# Antibody mutations and predicted binding to urease subunit gamma

The target was urease subunit gamma: MQLTPREVEKLMVYTLADVALKRKQRGVKLNYPEAVSIITVTAMEGARDGKTVEEVMNEARSVLTRDDVMDGVVELIPNVQVEAIFTDGSRLVTVHDPIQ

The starting antibody Fv, numbered sequentially along each chain, was: VH: EVQLVQSGAEVKKPGSSVKVSCKASGGTFRDYDISWVRQAPGQGLEWMGGITLDSGKTNYAQKFQGRVTITADESTSTAYMELSSLRSEDTAVYYCARKNRKKRRYGNGFDSWGQGTLVTVSS VL: NFMLTQPHSVSESPGKTVTISCTRSSGSIVFHTYYWYQQRPGSAPTTVIYRNINRASGVPDRFSGSIDSSSNSASLTISGLKTEDEADYYCQSFDNLLKQTVFGGGTKLTVL

Co-folded model of the target and the binder:
């Protein structure tokens, strides 16, 4: 199986998000890449499910709290930019202040 | 071991107010959030609101906004819930419940519940 | 905003297995966290399951929690049912944006 570098990057983000969700279930505080991966995958999956850009942004802002992440991580994530595939094509979605 | 001990049962008339207390023992008071949850006879649990004890910040369910006030007194390790303009449908058992913000074992789940306070509103 | 929907009642014989569902009305089940409480008549609730799958201290291993993306629901499963399991069961989640607790409507478990 040959994948483009972009396809490899997406696979890595999905894999990291899966690990991060299991860690969150155990009560382990998430580091920066783990937090970003969950936010990113939430947005990507919402778009594939046929949700609007607004619905995707709202859900991506609802999946993590400050208590889910290590100290200092929230301040490292003022926004997350996600290329997501919607029913009418790919769009760049910016999720502002995803962790409150 | 944490205990939440609530004030005793109350009988109130419509239009009056009730203030229920919840005294916490064990642990550091400021490490917790206290929520108030009510249960009408034969009904389910209904979240009313809560207070973050280290900041004093409150949050209320829309249904109770304007009628409920949640406060806390660190010197006595006691949280209070006051419900005003009582109606007969406010007859319920009122629980306080605790989240541990520092240890986060349960996250946004409750690790302790008070014994409940029956408030009866009748004319 | 979302709601959690539970069946009003379930019943099963001692020794059997029962599953109580908790269906989320909006947002994907897999990206949020669920809790389960047991309430016996006349008593305050007690925690059974926290963070989807973890048993609270003192809870027998015949209690388990799970989530399922296809039905968009969380579930509490009780195997080897005992008469002492007869209680009301509530699921709970949290709205991270509004900072608010959301309960399901509750399920009365009868052990016949």
């Amino acid at each position: 199986m040959q994948l483009t570098p972009r396809e490899v990057e997406k696979l890595m983000v999905y894999t990291l998000a899966d690990v991060a969700l299991k860690r969150k279930q155990r009560g382990v505080k998430l580091n920066y890449p783990e937090a970003v991966s969950i936010i990113t995958v939430t947005a990507m999956e919402g778009a594939r499910d046929g949700k609007t850009v607004e619905e995707v942004m709202n859900e991506a802002r609802s999946v993590l709290t400050r208590d889910d992440v290590m100290d200092g991580v929230v301040e490292l994530i003022p926004n997350v930019q996600v290329e997501a595939i919607f029913t009418d094509g790919s769009r760049l979605v910016t999720v502002h202040d995803p962790i409150q | 071991e944490v205990q939440l001990v609530q004030s005793g049962a109350e009988v109130k008339k419509p239009g009056s107010s009730v203030k229920v207390s919840c005294k916490a023992s064990g642990g550091t008071f400021r490490d917790y959030d206290i929520s108030w949850v009510r249960q009408a006879p034969g009904q389910g649990l209904e979240w009313m609101g809560g207070i973050t004890l280290d900041s004093g910040k409150t949050n209320y369910a829309q249904k109770f906004q304007g009628r409920v006030t949640i406060t806390a007194d660190e010197s006595t390790s006691t949280a209070y819930m006051e419900l005003s303009s009582l109606r007969s449908e406010d007859t319920a058992v009122y629980y306080c419940a605790r989240k541990n913000r520092k240890k986060r074992r349960y996250g946004n789940g409750f690790d302790s519940w008070g014994q409940g306070t029956l408030v009866t509103v009748s004319s | 905003n979302f709601m959690l929907t539970q069946p009003h009642s379930v019943s099963e014989s001692p020794g059997k297995t029962v599953t109580i569902s908790c269906t989320r009305s909006s947002g994907s089940i897999v990206f949020h966290t669920y809790y389960w409480y047991q309430q016996r008549p006349g008593s305050a609730p007690t925690t059974v399951i926290y963070r989807n799958i973890n048993r609270a201290s003192g809870v027998p291993d015949r209690f388990s929690g799970s989530i399922d993306s296809s039905s968009n629901s969380a579930s509490l499963t009780i195997s080897g049912l005992k008469t002492e399991d007869e209680a009301d069961y509530y699921c709970q989640s949290f709205d991270n944006l509004l900072k608010q607790t959301v309960f399901g409507g509750g399920t009365k478990l009868t052990v016949l």

All structures and binding outcomes described here are computed predictions, with no affinity measurements to support them.

Round 1. Heavy-chain N108T was predicted to boost binding and became the baseline. In CDR-H3, N108 had only grazed target T65, and the threonine kept no stable contact. Elsewhere, hydrogen bonds formed from heavy-chain R104 to the target D67 backbone and from light-chain H32 to target E59. Light-chain R51 moved its bond from the backbone of target K24 to that of Q25, while light-chain N96 lost its bond to target S62. The benefit was therefore probably indirect.

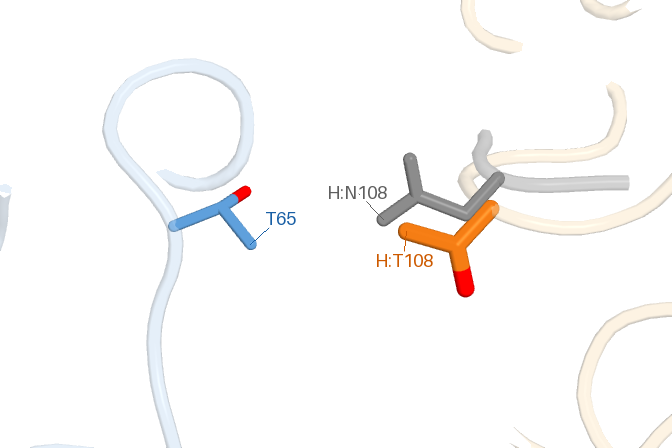
Heavy-chain N108T is shown with target T65, with the old side chain in gray, the new one in orange and the target residue in blue. Dashes in these pictures mark polar contacts in a single prediction; the discussion ignores those that don't recur across predictions.

Round 2. Heavy-chain R104P left predicted affinity about the same and was not retained. The CDR-H3 arginine had rested against target K29 and D67 and hydrogen-bonded to the D67 backbone. Proline kept only the D67 packing, and light-chain R51 lost contact with target G27. Removing a positive charge beside target K29 may have offset these losses.

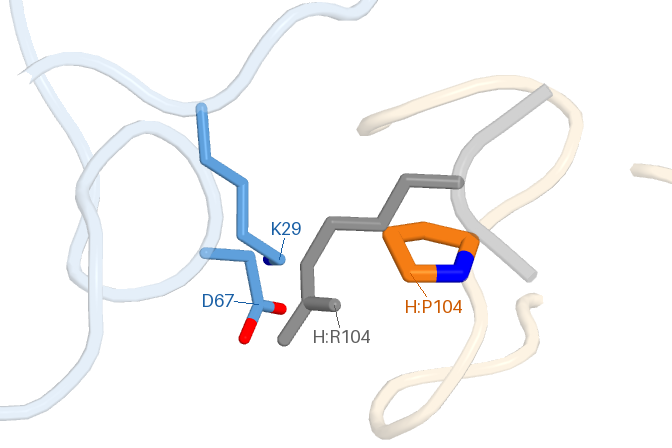
Heavy-chain R104P is shown with target K29 and D67.

Round 3. Light-chain S28R gave a better predicted binder and was carried forward. The backbone of this CDR-L1 serine had hydrogen-bonded to target E59, whereas arginine lay against target E45 and formed salt bridges with E45 and D49. Matching this acidic patch with a positive charge apparently outweighed the loss of the bond between light-chain H32 and target E59.

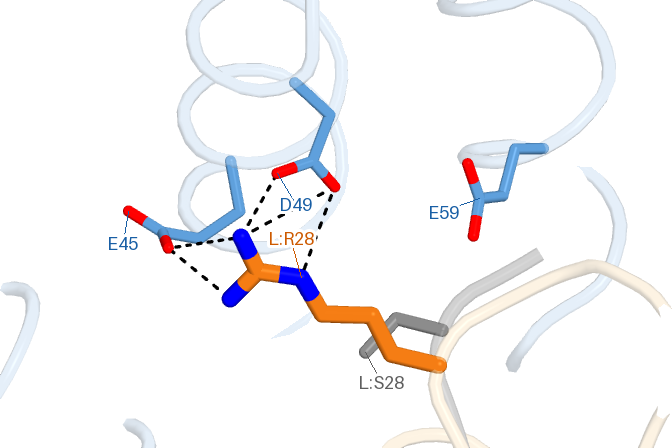
Light-chain S28R is shown with target E45, D49 and E59.

Round 4. The predicted effect of light-chain N52K was strongly negative. In CDR-L2, asparagine had packed against target Q25 and hydrogen-bonded to it. The lysine variant could not be placed reliably, so a preference for a short, neutral amide here remained an inference.

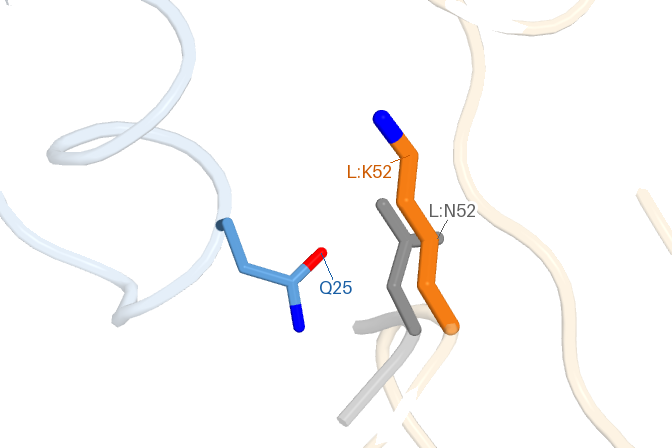
Light-chain N52K is shown with target Q25.

Round 5. Heavy-chain R101H made little difference to predicted binding, and the baseline stood. Both arginine and histidine merely brushed target D67, suggesting that this CDR-H3 side chain contributed little to the interface.

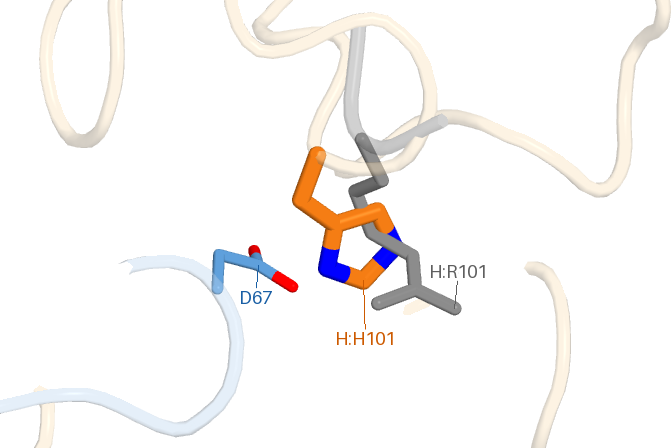
Heavy-chain R101H is shown with target D67.

Round 6. Light-chain F31L was predicted to diminish binding greatly. The CDR-L1 phenylalanine had nestled against L21, V41, T42, E45 and V63 on the target's helices. Leucine retained target L21, T42 and V63 but no longer reached V41 or E45. The broad aromatic ring probably filled this largely hydrophobic site more completely.

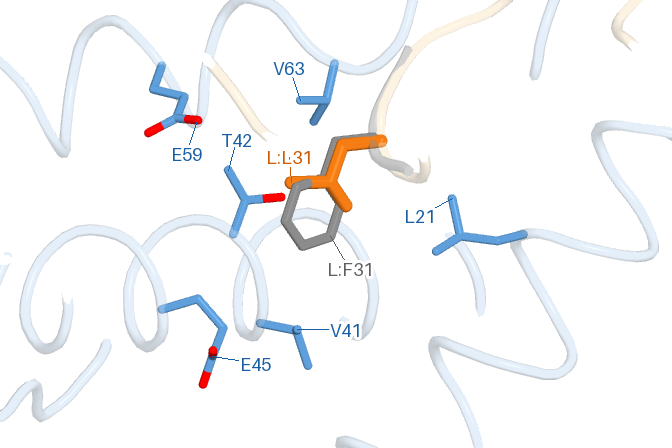
Light-chain F31L is shown with target L21, V41, T42, E45, E59 and V63.

Round 7. With light-chain R28E, predicted affinity was far lower. Arginine had formed salt bridges with target E45 and D49, and the glutamate variant had no dependable bound structure. Repulsion between the new carboxylate and those acidic residues was the likely cause.

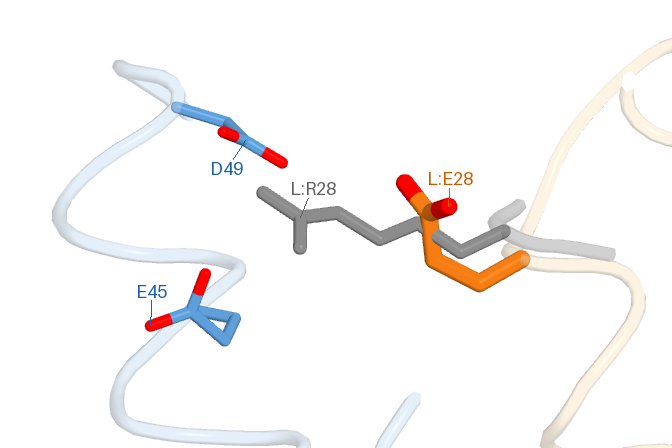
Light-chain R28E is shown with target E45 and D49.

Round 8. Light-chain R51K produced a much poorer predicted binder. The CDR-L2 arginine had hydrogen-bonded to the backbone of target Q25 and R26 and packed against Q25 and G27. Lysine scarcely reached Q25, and light-chain N52 lost its own bond to that residue. Because the charge was conserved, the reach and hydrogen-bonding geometry of the guanidinium group seemed to be what mattered.

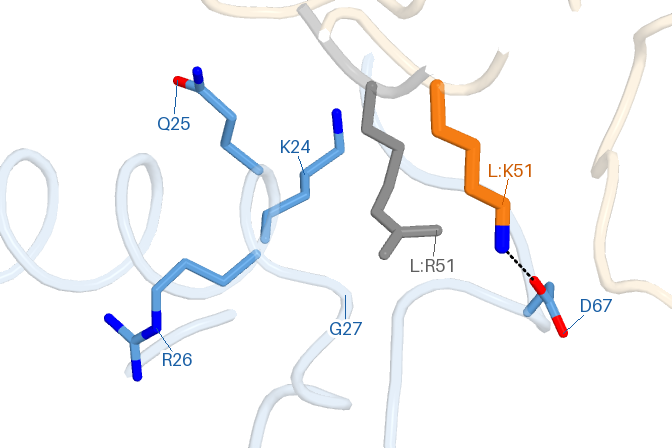
Light-chain R51K is shown with target K24, Q25, R26, G27 and D67.

Round 9. Light-chain T33H had a large negative predicted effect. The CDR-L1 threonine had hydrogen-bonded to target K24; histidine bonded to the K24 backbone and pressed against K24 and Q25. Meanwhile, light-chain N54 lost its bond to the target Q25 backbone, and light-chain L97 parted from target N58. The bulkier ring may have made its contacts at the expense of the wider fit.

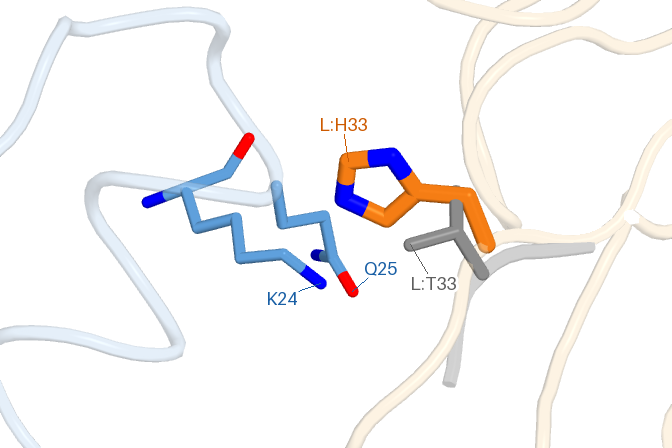
Light-chain T33H is shown with target K24 and Q25.

Round 10. Predicted affinity was much lower after light-chain G27R. This CDR-L1 glycine had made only glancing contact with target K51 and E59. The variant's placement was too uncertain to explain the result, although a long, positive side chain might have been unfavorable near target K51.

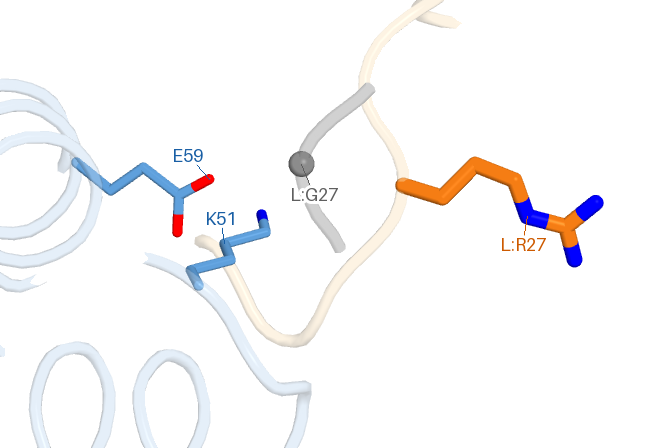
Light-chain G27R is shown with target K51 and E59.

Round 11. The predicted effect of light-chain R28K was roughly neutral, so arginine stayed. Lysine preserved the packing against target E45 and the salt bridge to D49, though not the bridge to E45. Taken with the serine and glutamate variants, this suggested that positive charge mattered more than which residue supplied it.

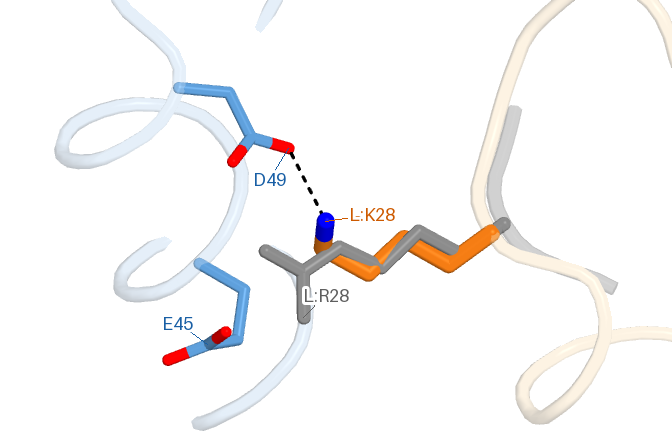
Light-chain R28K is shown with target E45 and D49.

Round 12. Light-chain G27N was about as good a predicted binder as the baseline and was not adopted. Where glycine had hardly engaged the target, asparagine hydrogen-bonded to target K51 and lay against E59. The position could evidently accommodate a modest neutral side chain, but the added contacts brought no clear gain.

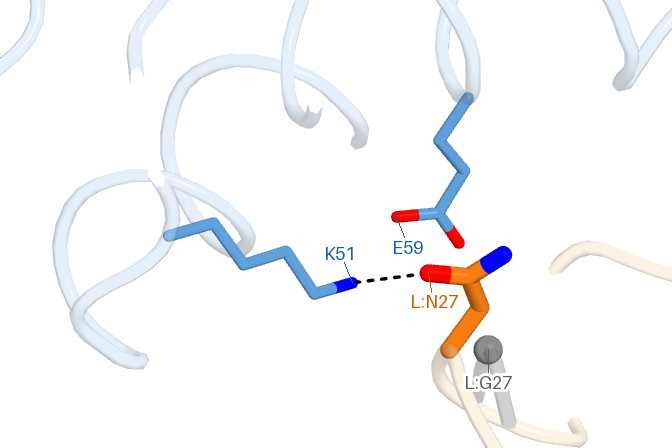
Light-chain G27N is shown with target K51 and E59.

Round 13. Heavy-chain R101P was predicted neither to boost nor to diminish binding appreciably, and was set aside. Like arginine and histidine, proline only skimmed target D67, consistent with a tolerant position at the edge of the interface.

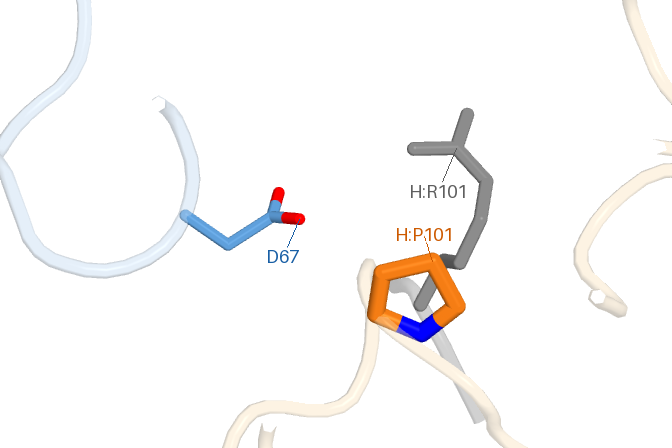
Heavy-chain R101P is shown with target D67.

Round 14. With light-chain L97I, predicted affinity was essentially unchanged, and leucine was kept. The CDR-L3 leucine had covered target N58, R61 and S62, while isoleucine met only R61 and S62. Similar size and hydrophobicity appeared sufficient, even without the N58 contact.

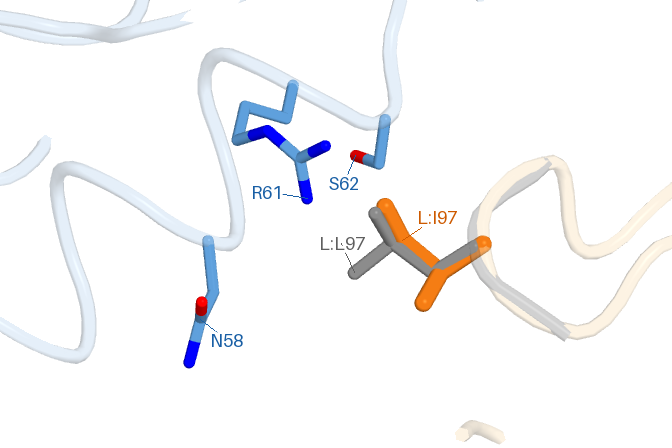
Light-chain L97I is shown with target N58, R61 and S62.

Round 15. Light-chain H32T was predicted to diminish binding sharply. In the baseline, this CDR-L1 histidine touched target S62 and V63 only lightly, and no trustworthy arrangement emerged for the threonine variant. Such faint contacts did not account for so large a loss.

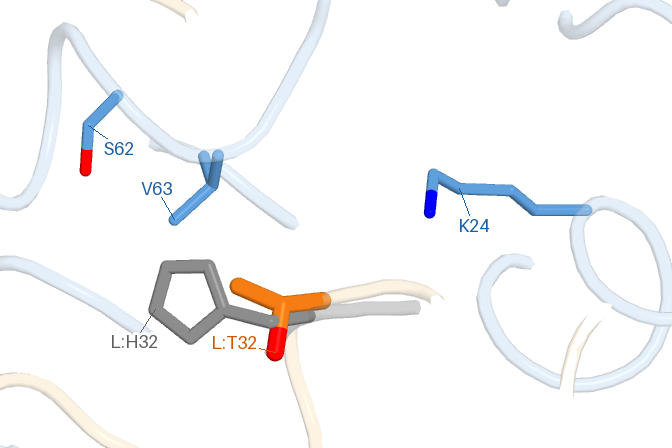
Light-chain H32T is shown with target K24, S62 and V63.

Round 16. Light-chain F94R had a strongly positive predicted effect and joined the baseline. Neither phenylalanine nor arginine at this CDR-L3 position held a persistent contact with the target. However, light-chain H32 regained its hydrogen bond to target E59, and light-chain N96 gained packing against target T65. The mutation may have resettled the neighboring loops, though the contacts did not establish how.

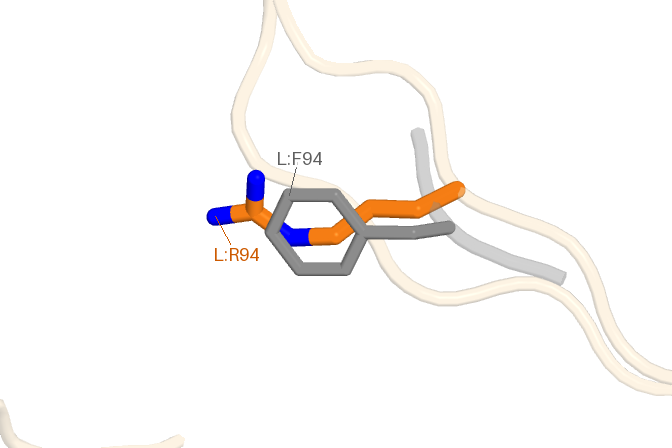
Light-chain F94R is shown with no target residue close enough to be drawn.

Round 17. Light-chain G27R, repeated on the new baseline, again gave a far poorer predicted binder. Glycine's marginal contacts with target K51 and E59 gave way to equally marginal ones with D49 and K51, and the backbone of light-chain R28 lost a hydrogen bond to target E59. Arginine may thus have disturbed the loop while offering little in return.

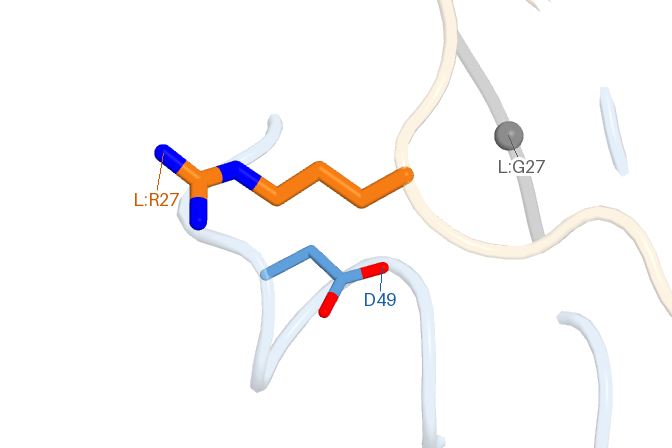
Light-chain G27R is shown with target D49, with the old binder laid onto the new pose.

The best design overall combined heavy-chain N108T with light-chain S28R + F94R, and its predicted affinity was far higher than that of the starting antibody. Its sequence was: VH: EVQLVQSGAEVKKPGSSVKVSCKASGGTFRDYDISWVRQAPGQGLEWMGGITLDSGKTNYAQKFQGRVTITADESTSTAYMELSSLRSEDTAVYYCARKNRKKRRYGTGFDSWGQGTLVTVSS VL: NFMLTQPHSVSESPGKTVTISCTRSSGRIVFHTYYWYQQRPGSAPTTVIYRNINRASGVPDRFSGSIDSSSNSASLTISGLKTEDEADYYCQSRDNLLKQTVFGGGTKLTVL

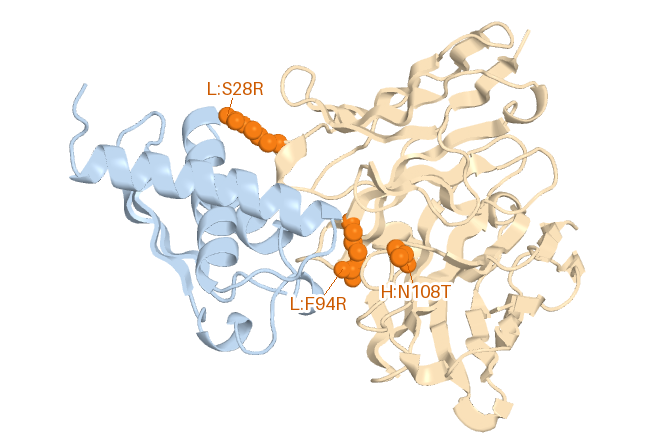
The whole final complex is shown with the target in pale blue, the binder in pale orange and the side chains that differ from the start as orange spheres.

The final interface was modelled with confidence and rested mainly on the light chain. In CDR-L1, the predictions favored arginine or lysine at position 28, facing target E45 and D49, and phenylalanine at 31 against target L21, V41 and T42. They also favored histidine at light-chain 32, bonded to target E59, and a small polar threonine at light-chain 33, bonded to target K24. In CDR-L2, light-chain R51, N52, I53 and N54 gathered around target Q25, with arginine preferred at 51 and asparagine at 52, probably for their hydrogen bonds.

In CDR-L3, light-chain N96 and L97 met target N58, R61, S62 and T65, and either leucine or isoleucine served at 97. Arginine at light-chain 94 and threonine at heavy-chain 108 were favored despite making no lasting target contact. Heavy-chain K103 formed a salt bridge with target D71, and heavy-chain Y106 hydrogen-bonded to target D68, but neither was varied. Heavy-chain positions 101 and 104 tolerated the replacements tried.

On the light chain, the predictions argued against arginine at 27, a negative charge at 28, smaller nonaromatic residues at 31 or 32, a bulky ring at 33, and lysine at 51 or 52. Keeping the charge appeared to be enough at the target's acidic patch, whereas its hydrophobic site and the region around Q25 favored side chains of a particular shape.